# Nanobody design against a Chitinophagaceae CarboxypepD_reg-like domain

## The starting design and how it sits

The target is a CarboxypepD_reg-like domain-containing protein from Chitinophagaceae, and the sequence used may be one domain of it. The binder is a nanobody of 126 residues. Both chains are numbered sequentially from their first residue, not by an antibody scheme.

Target sequence: MFNSIVLPLTICYTTMILAYQDISRYLPVEVQGTVLDAQSRKPVEGLHVFTAKGEEEGFTDAKGQFHFTSWQQLPLQVTVQQPDGKTKQVKVAATPIRLTILFP

Starting nanobody: QVQLQESGGGLVQAGGSLRLSCAASERNDDIKFTGWFRQGPGKEREFAAAINWSDGSTYYADSVKGRFTISRDNDKNTVYLQMNSLKPDDTAVYYCAAVTINNVLAFQRERFLKYWGQGTQVTVSS

Predicted starting complex, target first:
């Protein structure tokens, strides 16, 4: 009699443990850094920075800084894009990801 | 802290017009875009319109282009949405929002918006 009640709860608990372990294999990485103008070396504000446009993205602030999360495995391709469409891509192979990008 | 207050919502017949206002509680030079989102019954909230404070550039969702006009009054820290040729499908809660990032794509992505109003109901009867 007790075995019949315990079995459904054990299956539910095991299923939750397996789902948790599956999620932990894809822990996110933080993508952060600063974008500077290649000539003046001043911070560049308002640039779109992404590893997956629309999903894994940020924008540079007044100090040229950006910070967002990526769930992709390394290596990551980080794209910087200005409003007129000009882009630069940087490949990142290791954590921690703290970039200094000269743009263009 | 900046607070956004919408006004001008209400009930209107199809083909009619309404003008929404969004007043900011104080001037904040960090705000780069102010604009509007809307959420219809049973629908996801969607971008409607935005204006750049620095150069006055305007941006519209395809569903409202040619019918809605966004404008600003710098002296009053206020943004207006003139809504003409209203349709029953325009029935929604309209939210004013603002972003401190100087890129319109940041305005169009809700998670980057810094300030939100509480919303004003617009109902368009058939």
């Amino acid at each position: 009699m007790f075995n019949s009640i315990v079995l459904p709860l054990t299956i539910c608990y095991t299923t939750m443990i397996l789902a948790y372990q599956d999620i932990s294999r894809y822990l996110p990485v933080e993508v952060q850094g600063t974008v500077l103008d290649a000539q003046s070396r001043k911070p560049v504000e308002g640039l779109h920075v992404f590893t997956a446009k629309g999903e894994e993205e940020g924008f540079t602030d007044a100090k040229g800084q950006f910070h967002f999360t990526s769930w992709q495995q390394l290596p990551l391709q980080v794209t910087v894009q200005q409003p007129d469409g000009k882009t630069k891509q940087v490949k990142v192979a290791a954590t921690p990801i703290r970039l200094t990008i000269l743009f263009p | 802290q900046v607070q956004l207050q919408e006004s001008g919502g209400g009930l209107v017949q199809a083909g009619g017009s309404l003008r929404l206002s969004c007043a900011a509680s104080e001037r904040n030079d960090d705000i780069k875009f102010t604009g509007w989102f809307r959420q219809g019954p049973g629908k996801e909230r969607e971008f409607a319109a935005a204006i750049n404070w620095s150069d006055g550039s305007t941006y519209y969702a395809d569903s409202v282009k040619g019918r809605f006009t966004i404008s600003r009054d710098n002296d009053k820290n206020t943004v207006y949405l003139q809504m003409n040729s209203l349709k029953p499908d325009d029935t929604a809660v309209y939210y004013c929002a603002a972003v401190t990032i100087n890129n319109v794509l940041a305005f169009q992505r809700e998670r980057f918006l810094k300030y939100w109003g509480q919303g004003t109901q617009v109902t368009v009867s058939s």

Every structure and every verdict on binding below was computed; none comes from an experiment.

In its modelled pose, the starting nanobody met the target almost entirely through CDR3, its longest loop. The site was formed mostly by target strand residues, with Phe59 at its center and acidic Glu57 beside it. Binder residues Ile101, Asn103, Leu105, Ala106 and Phe112 all packed against target Phe59. Leu105 also touched target His48, and Phe112 also covered target Glu57 and Gly58.

Polar contacts framed this greasy patch. The Asn103 side chain hydrogen-bonded to the backbone of target Gly46. Arg109 and Arg111 both formed salt bridges with target Glu57, and the Arg111 side chain also hydrogen-bonded to the backbone of target Gly54.

Each round below applied its substitutions to the best design so far, which at first was this starting nanobody.

## Round 1: N52R

Asn52 sat in CDR2 and had no lasting contact with the target. The substitution replaced a neutral polar side chain with a long, positively charged one.

The predicted effect was positive, and large, so N52R was carried forward. Arg52 made no steady contact either, so the contacts do not explain the gain. One possibility is a longer-range attraction between the added positive charge and the acidic residues of the target site.

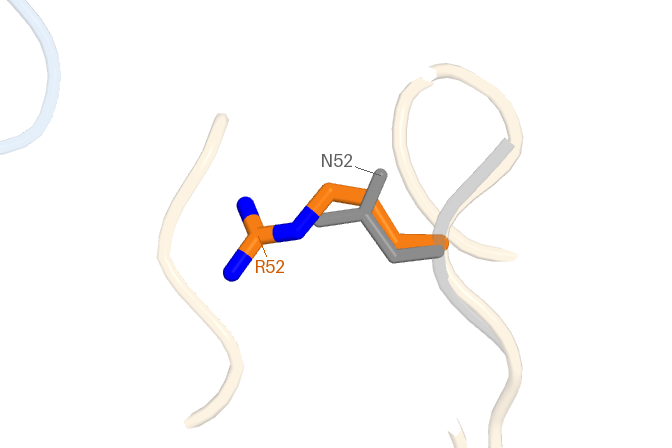
Close-up of N52R, with the old side chain in gray and the new one in orange; no target residue (these would be blue) is close enough to be drawn. The close-ups each come from a single predicted structure, whose polar contacts are dashed; the text counts only contacts that most of the models share.

## Round 2: D30S

Asp30, in CDR1, made no steady target contact. Serine is smaller and removes the negative charge.

The calculation saw essentially no difference, and the best design so far kept Asp30. Ser30 also stayed clear of the target, which fits a position with little direct role in the interface.

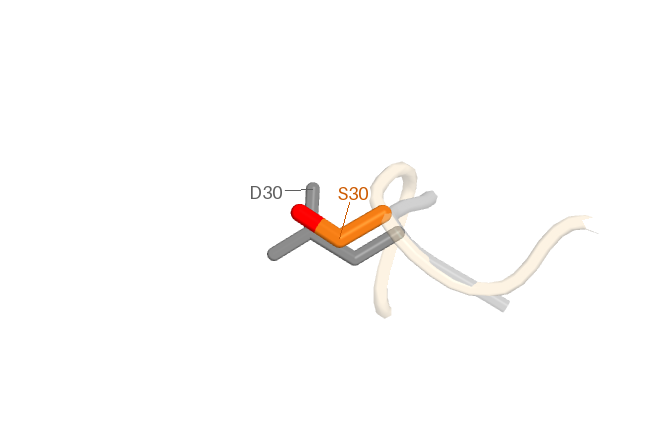
Close-up of D30S, with no target residue near enough to be drawn.

## Round 3: D30S + I101L + V104P

D30S returned with two CDR3 substitutions. Ile101 packed on target Phe59, while Val104 had no steady contact of its own. I101L kept a greasy side chain of similar size, and V104P put a proline into the loop.

The combination was strongly disfavored by the calculation and was dropped. The model no longer placed the variant reliably, so its contacts cannot be read. D30S had been neutral alone, which shifts suspicion to the other two. Proline restricts the backbone and may have disturbed the loop, but this round did not separate it from I101L.

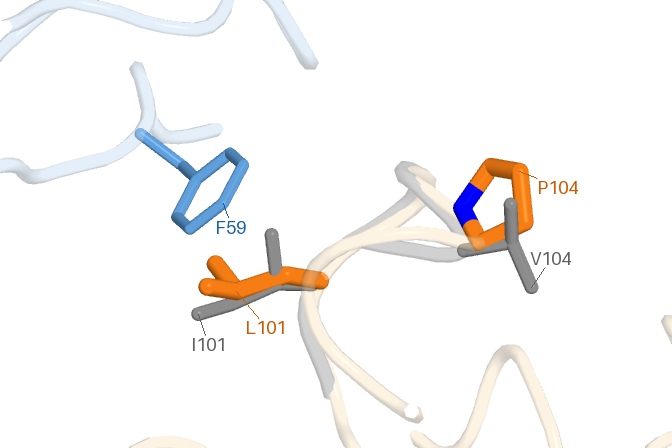
Close-up of I101L and V104P laid onto the earlier design's pose, with target Phe59 drawn.

## Round 4: F33L

Phe33, in CDR1, did not touch the target steadily. Leucine is also hydrophobic but lacks the aromatic ring.

The result was a much poorer predicted binder, and Phe33 stayed. Leu33 made no target contact either, so the interface does not account for the drop. The ring may matter inside the nanobody instead, perhaps by supporting nearby loops.

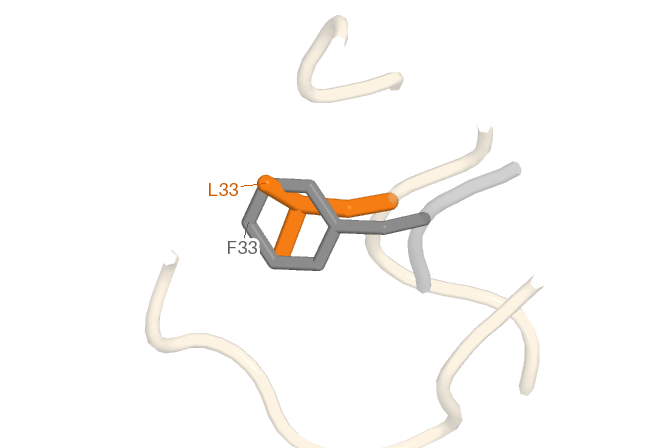
Close-up of F33L, with no target residue near enough to be drawn.

## Round 5: D30S + E110P + L113A

This set joined D30S to two substitutions late in CDR3. None of Asp30, Glu110 and Leu113 had a steady target contact, although Glu110 lay between the two arginines that paired with target Glu57.

The predicted effect was negative, clearly though not drastically, and the set was not kept. The new residues made no steady contacts. With D30S neutral alone, E110P or L113A is the likelier source. A proline between the arginines could have constrained their stretch of loop, but the round did not test it separately.

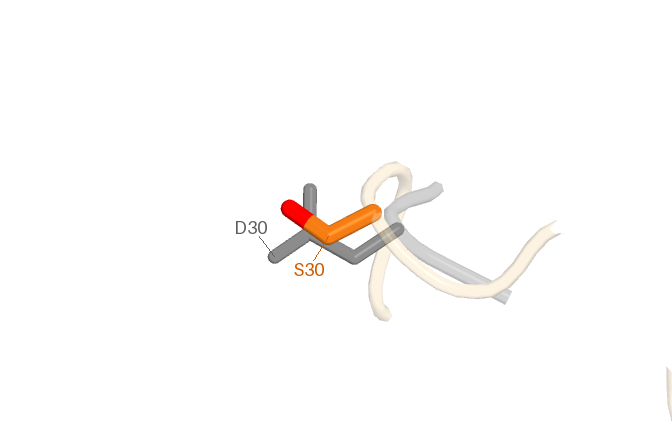
Close-up of D30S, with no target residue near enough to be drawn.

## Round 6: R109W

Arg109 in CDR3 packed on target Glu57 and formed a salt bridge with it. Tryptophan offers a large aromatic surface but no positive charge.

The calculation disfavored the swap heavily, and Arg109 was retained. The variant had no dependable modelled pose. The likely reason is the missing charge: tryptophan cannot form a salt bridge with the glutamate.

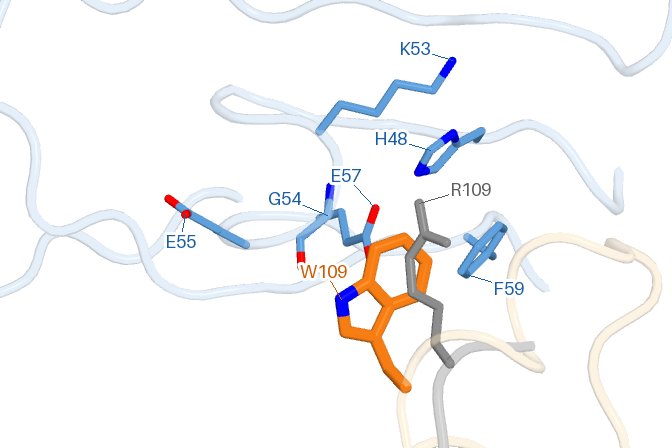
Close-up of R109W laid onto the earlier design's pose, with target His48, Lys53, Gly54, Glu55, Glu57 and Phe59 drawn.

## Round 7: I101V + N102T + R111E

All three substitutions lay in CDR3. Ile101 packed on target Phe59, and Asn102 only grazed target Glu45 and Gly46. Arg111 held a salt bridge with target Glu57 and a side-chain hydrogen bond to the backbone of target Gly54. R111E reversed its charge.

As a predicted binder, the triple variant was far poorer, and none of it was adopted. Its placement could not be trusted. Setting a glutamate against target Glu57 would be expected to cause repulsion, which makes R111E a plausible culprit, though the shares of the other two are unknown.

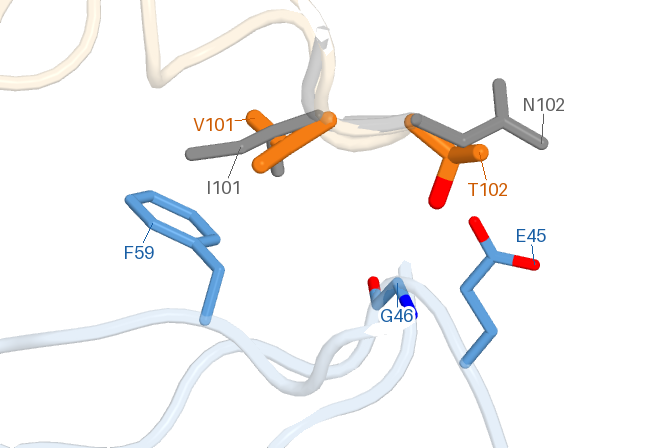
Close-up of I101V and N102T laid onto the earlier design's pose, with target Glu45, Gly46 and Phe59 drawn.

## Round 8: N28D

Asn28, in CDR1, had no steady contact with the target. Aspartate is nearly the same size but negatively charged.

By the calculation the two were about equal, so the best design so far was unchanged. Asp28 also made no steady contact, consistent with a position remote from the interface.

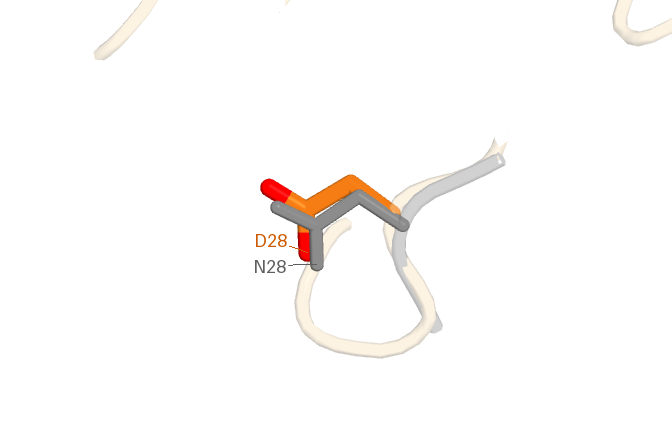
Close-up of N28D, with no target residue near enough to be drawn.

## Round 9: N103K

Asn103 in CDR3 packed on target Gly46 and Phe59, and its side chain hydrogen-bonded to the backbone of Gly46. Lysine is longer and positively charged.

The substitution was disfavored by a wide margin, and Asn103 stayed. No reliable pose emerged. Lysine can also form hydrogen bonds, so the likelier problem is its extra length and charge where a compact, neutral side chain had fitted.

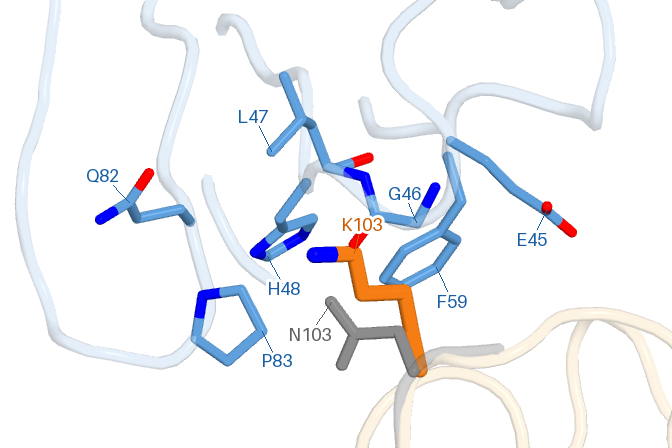
Close-up of N103K laid onto the earlier design's pose, with target Glu45, Gly46, Leu47, His48, Phe59, Gln82 and Pro83 drawn.

## Round 10: N103M + R109N + R111N

This round changed three polar contact residues of CDR3 together. Asn103 hydrogen-bonded to the backbone of target Gly46, and both Arg109 and Arg111 formed salt bridges with target Glu57. Arg111 also hydrogen-bonded to the backbone of Gly54. Methionine is hydrophobic, and asparagine is polar but uncharged.

A large negative effect was predicted, and the set was rejected. The model did not settle on a trustworthy pose. Together the substitutions removed both positive charges facing Glu57 and the polar group at 103, which probably explains the fall, but not how much each contributed.

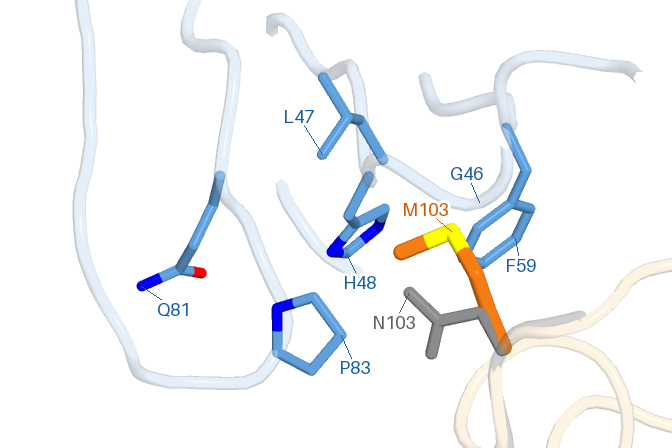
Close-up of N103M laid onto the earlier design's pose, with target Gly46, Leu47, His48, Phe59, Gln81 and Pro83 drawn.

## Round 11: I101L + V104I + L113A

Ile101 packed on target Phe59, while Val104 and Leu113 had no steady target contacts. I101L and V104I kept hydrophobic side chains; L113A trimmed one down.

This combination was a better predicted binder, by a plain margin, and all three substitutions joined the best design so far. Leu101 packed on target Asp61 as well as Phe59, whereas Ile104 and Ala113 still made no steady contact. The broader reach of Leu101 may have helped, but the three were not tested apart.

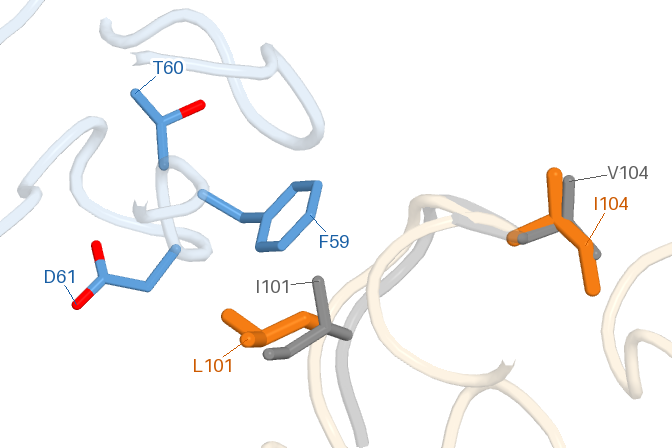
Close-up of I101L and V104I, with target Phe59, Thr60 and Asp61 drawn.

## Round 12: L105M + R109V + F112V

Leu105 packed on target His48 and Phe59, Arg109 paired with Glu57, and Phe112 lay across Glu57, Gly58 and Phe59. The substitutions brought in a flexible hydrophobic residue at 105 and small, uncharged valines at 109 and 112.

The calculation came down heavily against the trio, so the three original residues remained. The modelled pose was not dependable. Losing the charge at 109 and the aromatic ring at 112 are both reasonable explanations, and this round could not divide the blame.

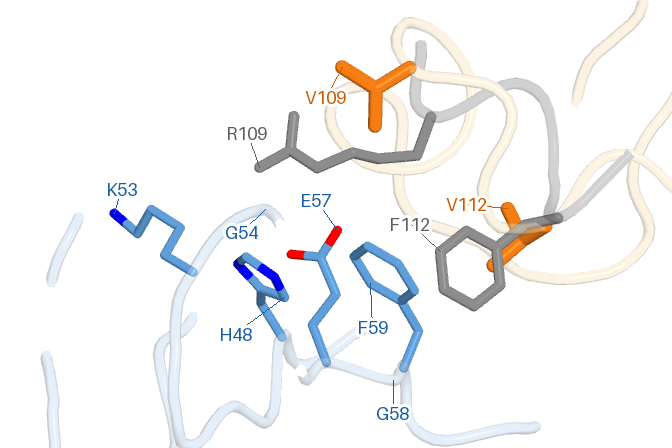
Close-up of F112V and R109V laid onto the earlier design's pose, with target His48, Lys53, Gly54, Glu57, Gly58 and Phe59 drawn.

## Round 13: F112V

Here the change at Phe112 was made alone. The ring packed on target Glu57, Gly58 and Phe59; valine is much smaller and not aromatic.

Even by itself, F112V had a large negative predicted effect, and Phe112 was kept. The variant could not be placed with confidence. Valine probably offers too little surface to cover what the phenylalanine covered.

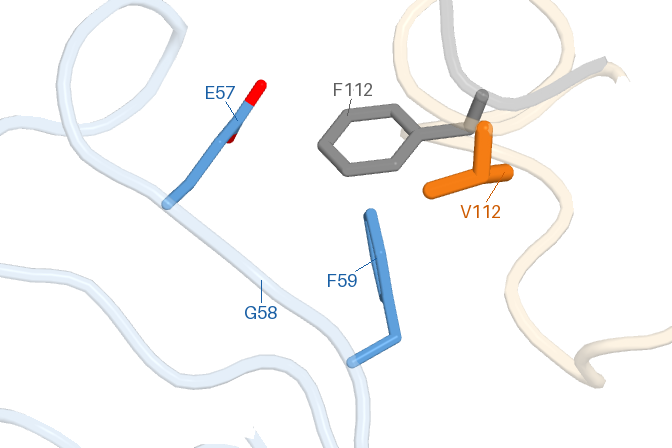
Close-up of F112V laid onto the earlier design's pose, with target Glu57, Gly58 and Phe59 drawn.

## Round 14: L101V

Leu101 packed on target Phe59 and Asp61. Valine stays hydrophobic but is one carbon shorter.

It was a much poorer predicted binder, and Leu101 remained. Val101 still packed on Phe59 but no longer on Asp61. The pose also shifted, and neighboring Asn102 gave up its packing on target Glu45. The shorter side chain seems not to have held the loop in the same place.

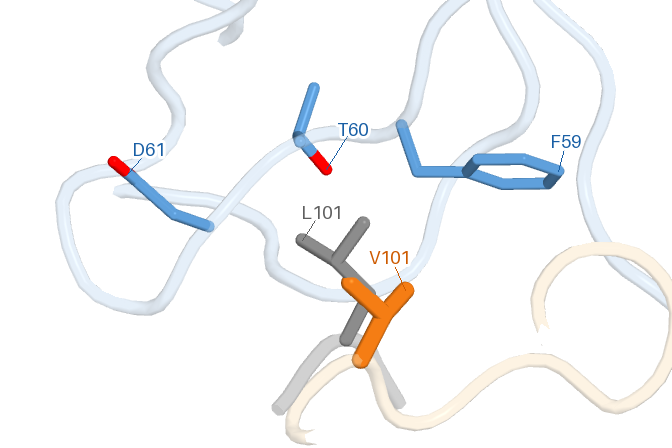
Close-up of L101V, with target Phe59, Thr60 and Asp61 drawn.

## Round 15: L101G + A106F + F112L

Leu101 packed on target Phe59 and Asp61, Ala106 on Phe59, and Phe112 on Glu57, Gly58 and Phe59. The set removed the side chain at 101, added a bulky ring at 106 and replaced the ring at 112 with leucine.

The verdict was strongly negative, and nothing was carried forward. No dependable pose was found. Bare glycine at 101 gives up hydrophobic contact and a large ring at 106 may not fit, but the effects remain entangled.

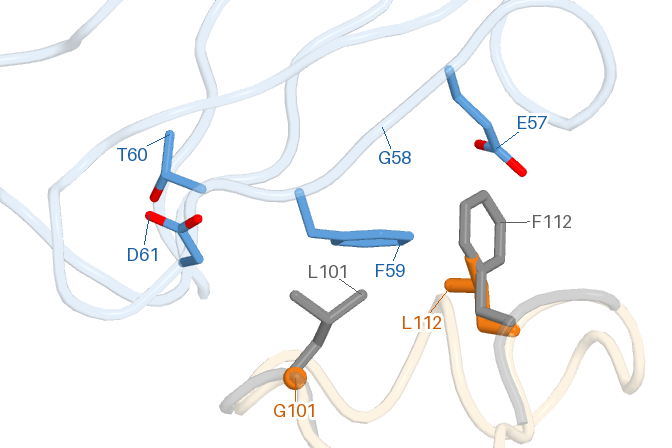
Close-up of F112L and L101G laid onto the earlier design's pose, with target Glu57, Gly58, Phe59, Thr60 and Asp61 drawn.

## Round 16: K32Y + V99T + L101I

Lys32, in CDR1, made only slight contact with target Glu45. Val99, in CDR3, had no steady contact, and Leu101 packed on Phe59 and Asp61. L101I restored the starting residue at that position.

The calculation strongly disfavored the set, which was discarded. The resulting pose was unreliable. K32Y removed a positive charge near Glu45, a possible factor, but the three substitutions cannot be untangled.

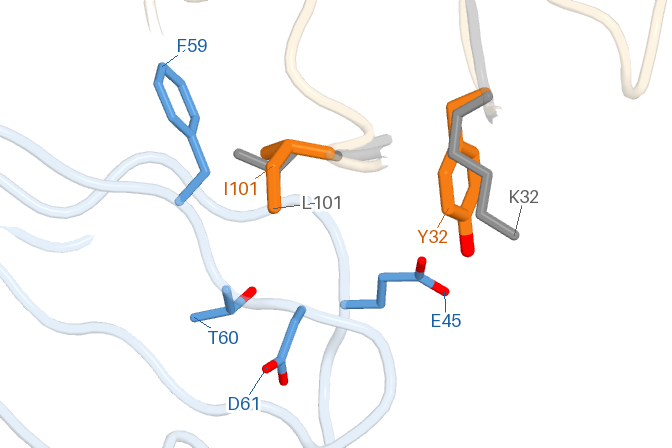
Close-up of L101I and K32Y laid onto the earlier design's pose, with target Glu45, Phe59, Thr60 and Asp61 drawn.

## Round 17: K32Y + F33I + L101I

K32Y and L101I appeared again, now with F33I. Lys32 grazed target Glu45, Phe33 had no steady target contact, and Leu101 packed on Phe59 and Asp61.

Predicted binding was again far poorer, and the best design so far stood. The pose was not trustworthy. F33I removed the same aromatic ring as F33L, which had been costly alone, so it may have contributed here.

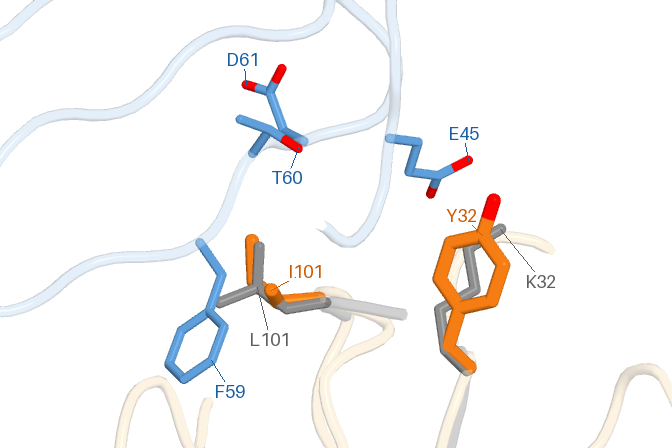
Close-up of L101I and K32Y laid onto the earlier design's pose, with target Glu45, Phe59, Thr60 and Asp61 drawn.

## Round 18: N28S + L105R + K114A

Asn28 and Lys114 had no steady target contacts, whereas Leu105 packed on target His48 and Phe59. L105R put a long, charged side chain into that hydrophobic contact.

The predicted effect was negative and large, and the set was not adopted. The model gave no firm placement. A charged group beside Phe59 is a likely cause, although N28S and K114A were not tested alone.

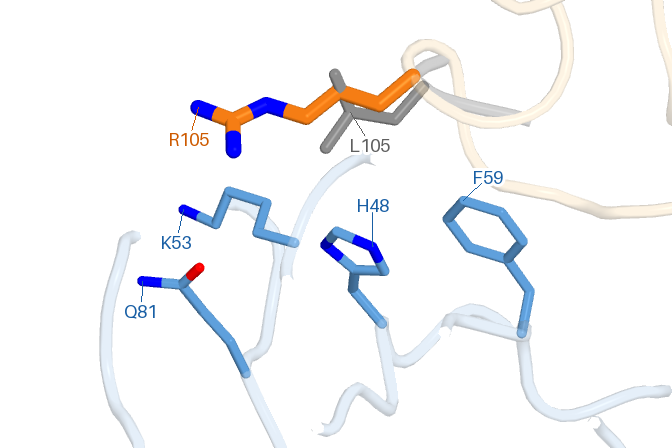
Close-up of L105R laid onto the earlier design's pose, with target His48, Lys53, Phe59 and Gln81 drawn.

## The overall best design

The overall best was the design from Round 11, which carried N52R + I101L + V104I + L113A. It was a far better predicted binder than the starting nanobody, and its modelled interface was confident.

Final nanobody: QVQLQESGGGLVQAGGSLRLSCAASERNDDIKFTGWFRQGPGKEREFAAAIRWSDGSTYYADSVKGRFTISRDNDKNTVYLQMNSLKPDDTAVYYCAAVTLNNILAFQRERFAKYWGQGTQVTVSS

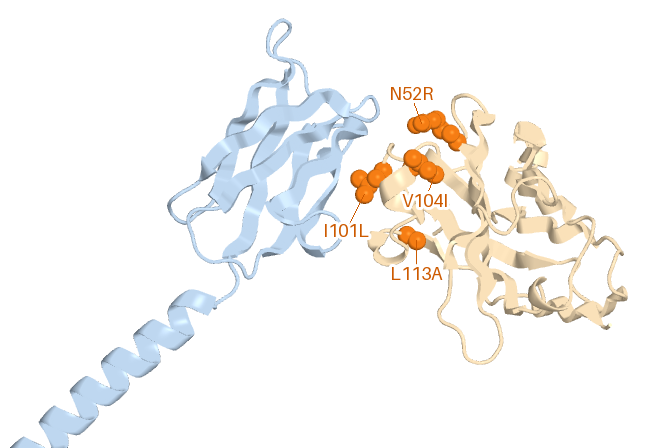
The whole final complex, with the target in pale blue, the binder in pale orange and the side chains that differ from the start as orange spheres.

## What this target wants from a binder

The predictions favor a CDR3 that covers target Phe59 with hydrophobic side chains and meets Glu57 with positive charge. At 112, a phenylalanine suits the patch: valine was costly alone, and leucine fared badly within a set. At 101, leucine is the favored choice. Isoleucine served in the starting design, while valine was clearly worse alone. Leucine at 105 is worth keeping, since methionine and arginine both appeared only in failing combinations. Alanine at 106 is also the safer choice, though phenylalanine was never tried there alone.

Arginine at 109 is well supported, because tryptophan in its place was heavily disfavored. Arginine at 111 looks similarly useful, but its replacements, glutamate and asparagine, were tried only in groups. At 103, asparagine suits the backbone of target Gly46, and lysine does not.

Not every important residue touches the target. Phe33 should stay aromatic, and Arg52 brought a large predicted gain that its contacts do not explain. By contrast, D30S and N28D made little difference. Prolines at 104 and 110 are best avoided, with the caution that each was tested only alongside other substitutions.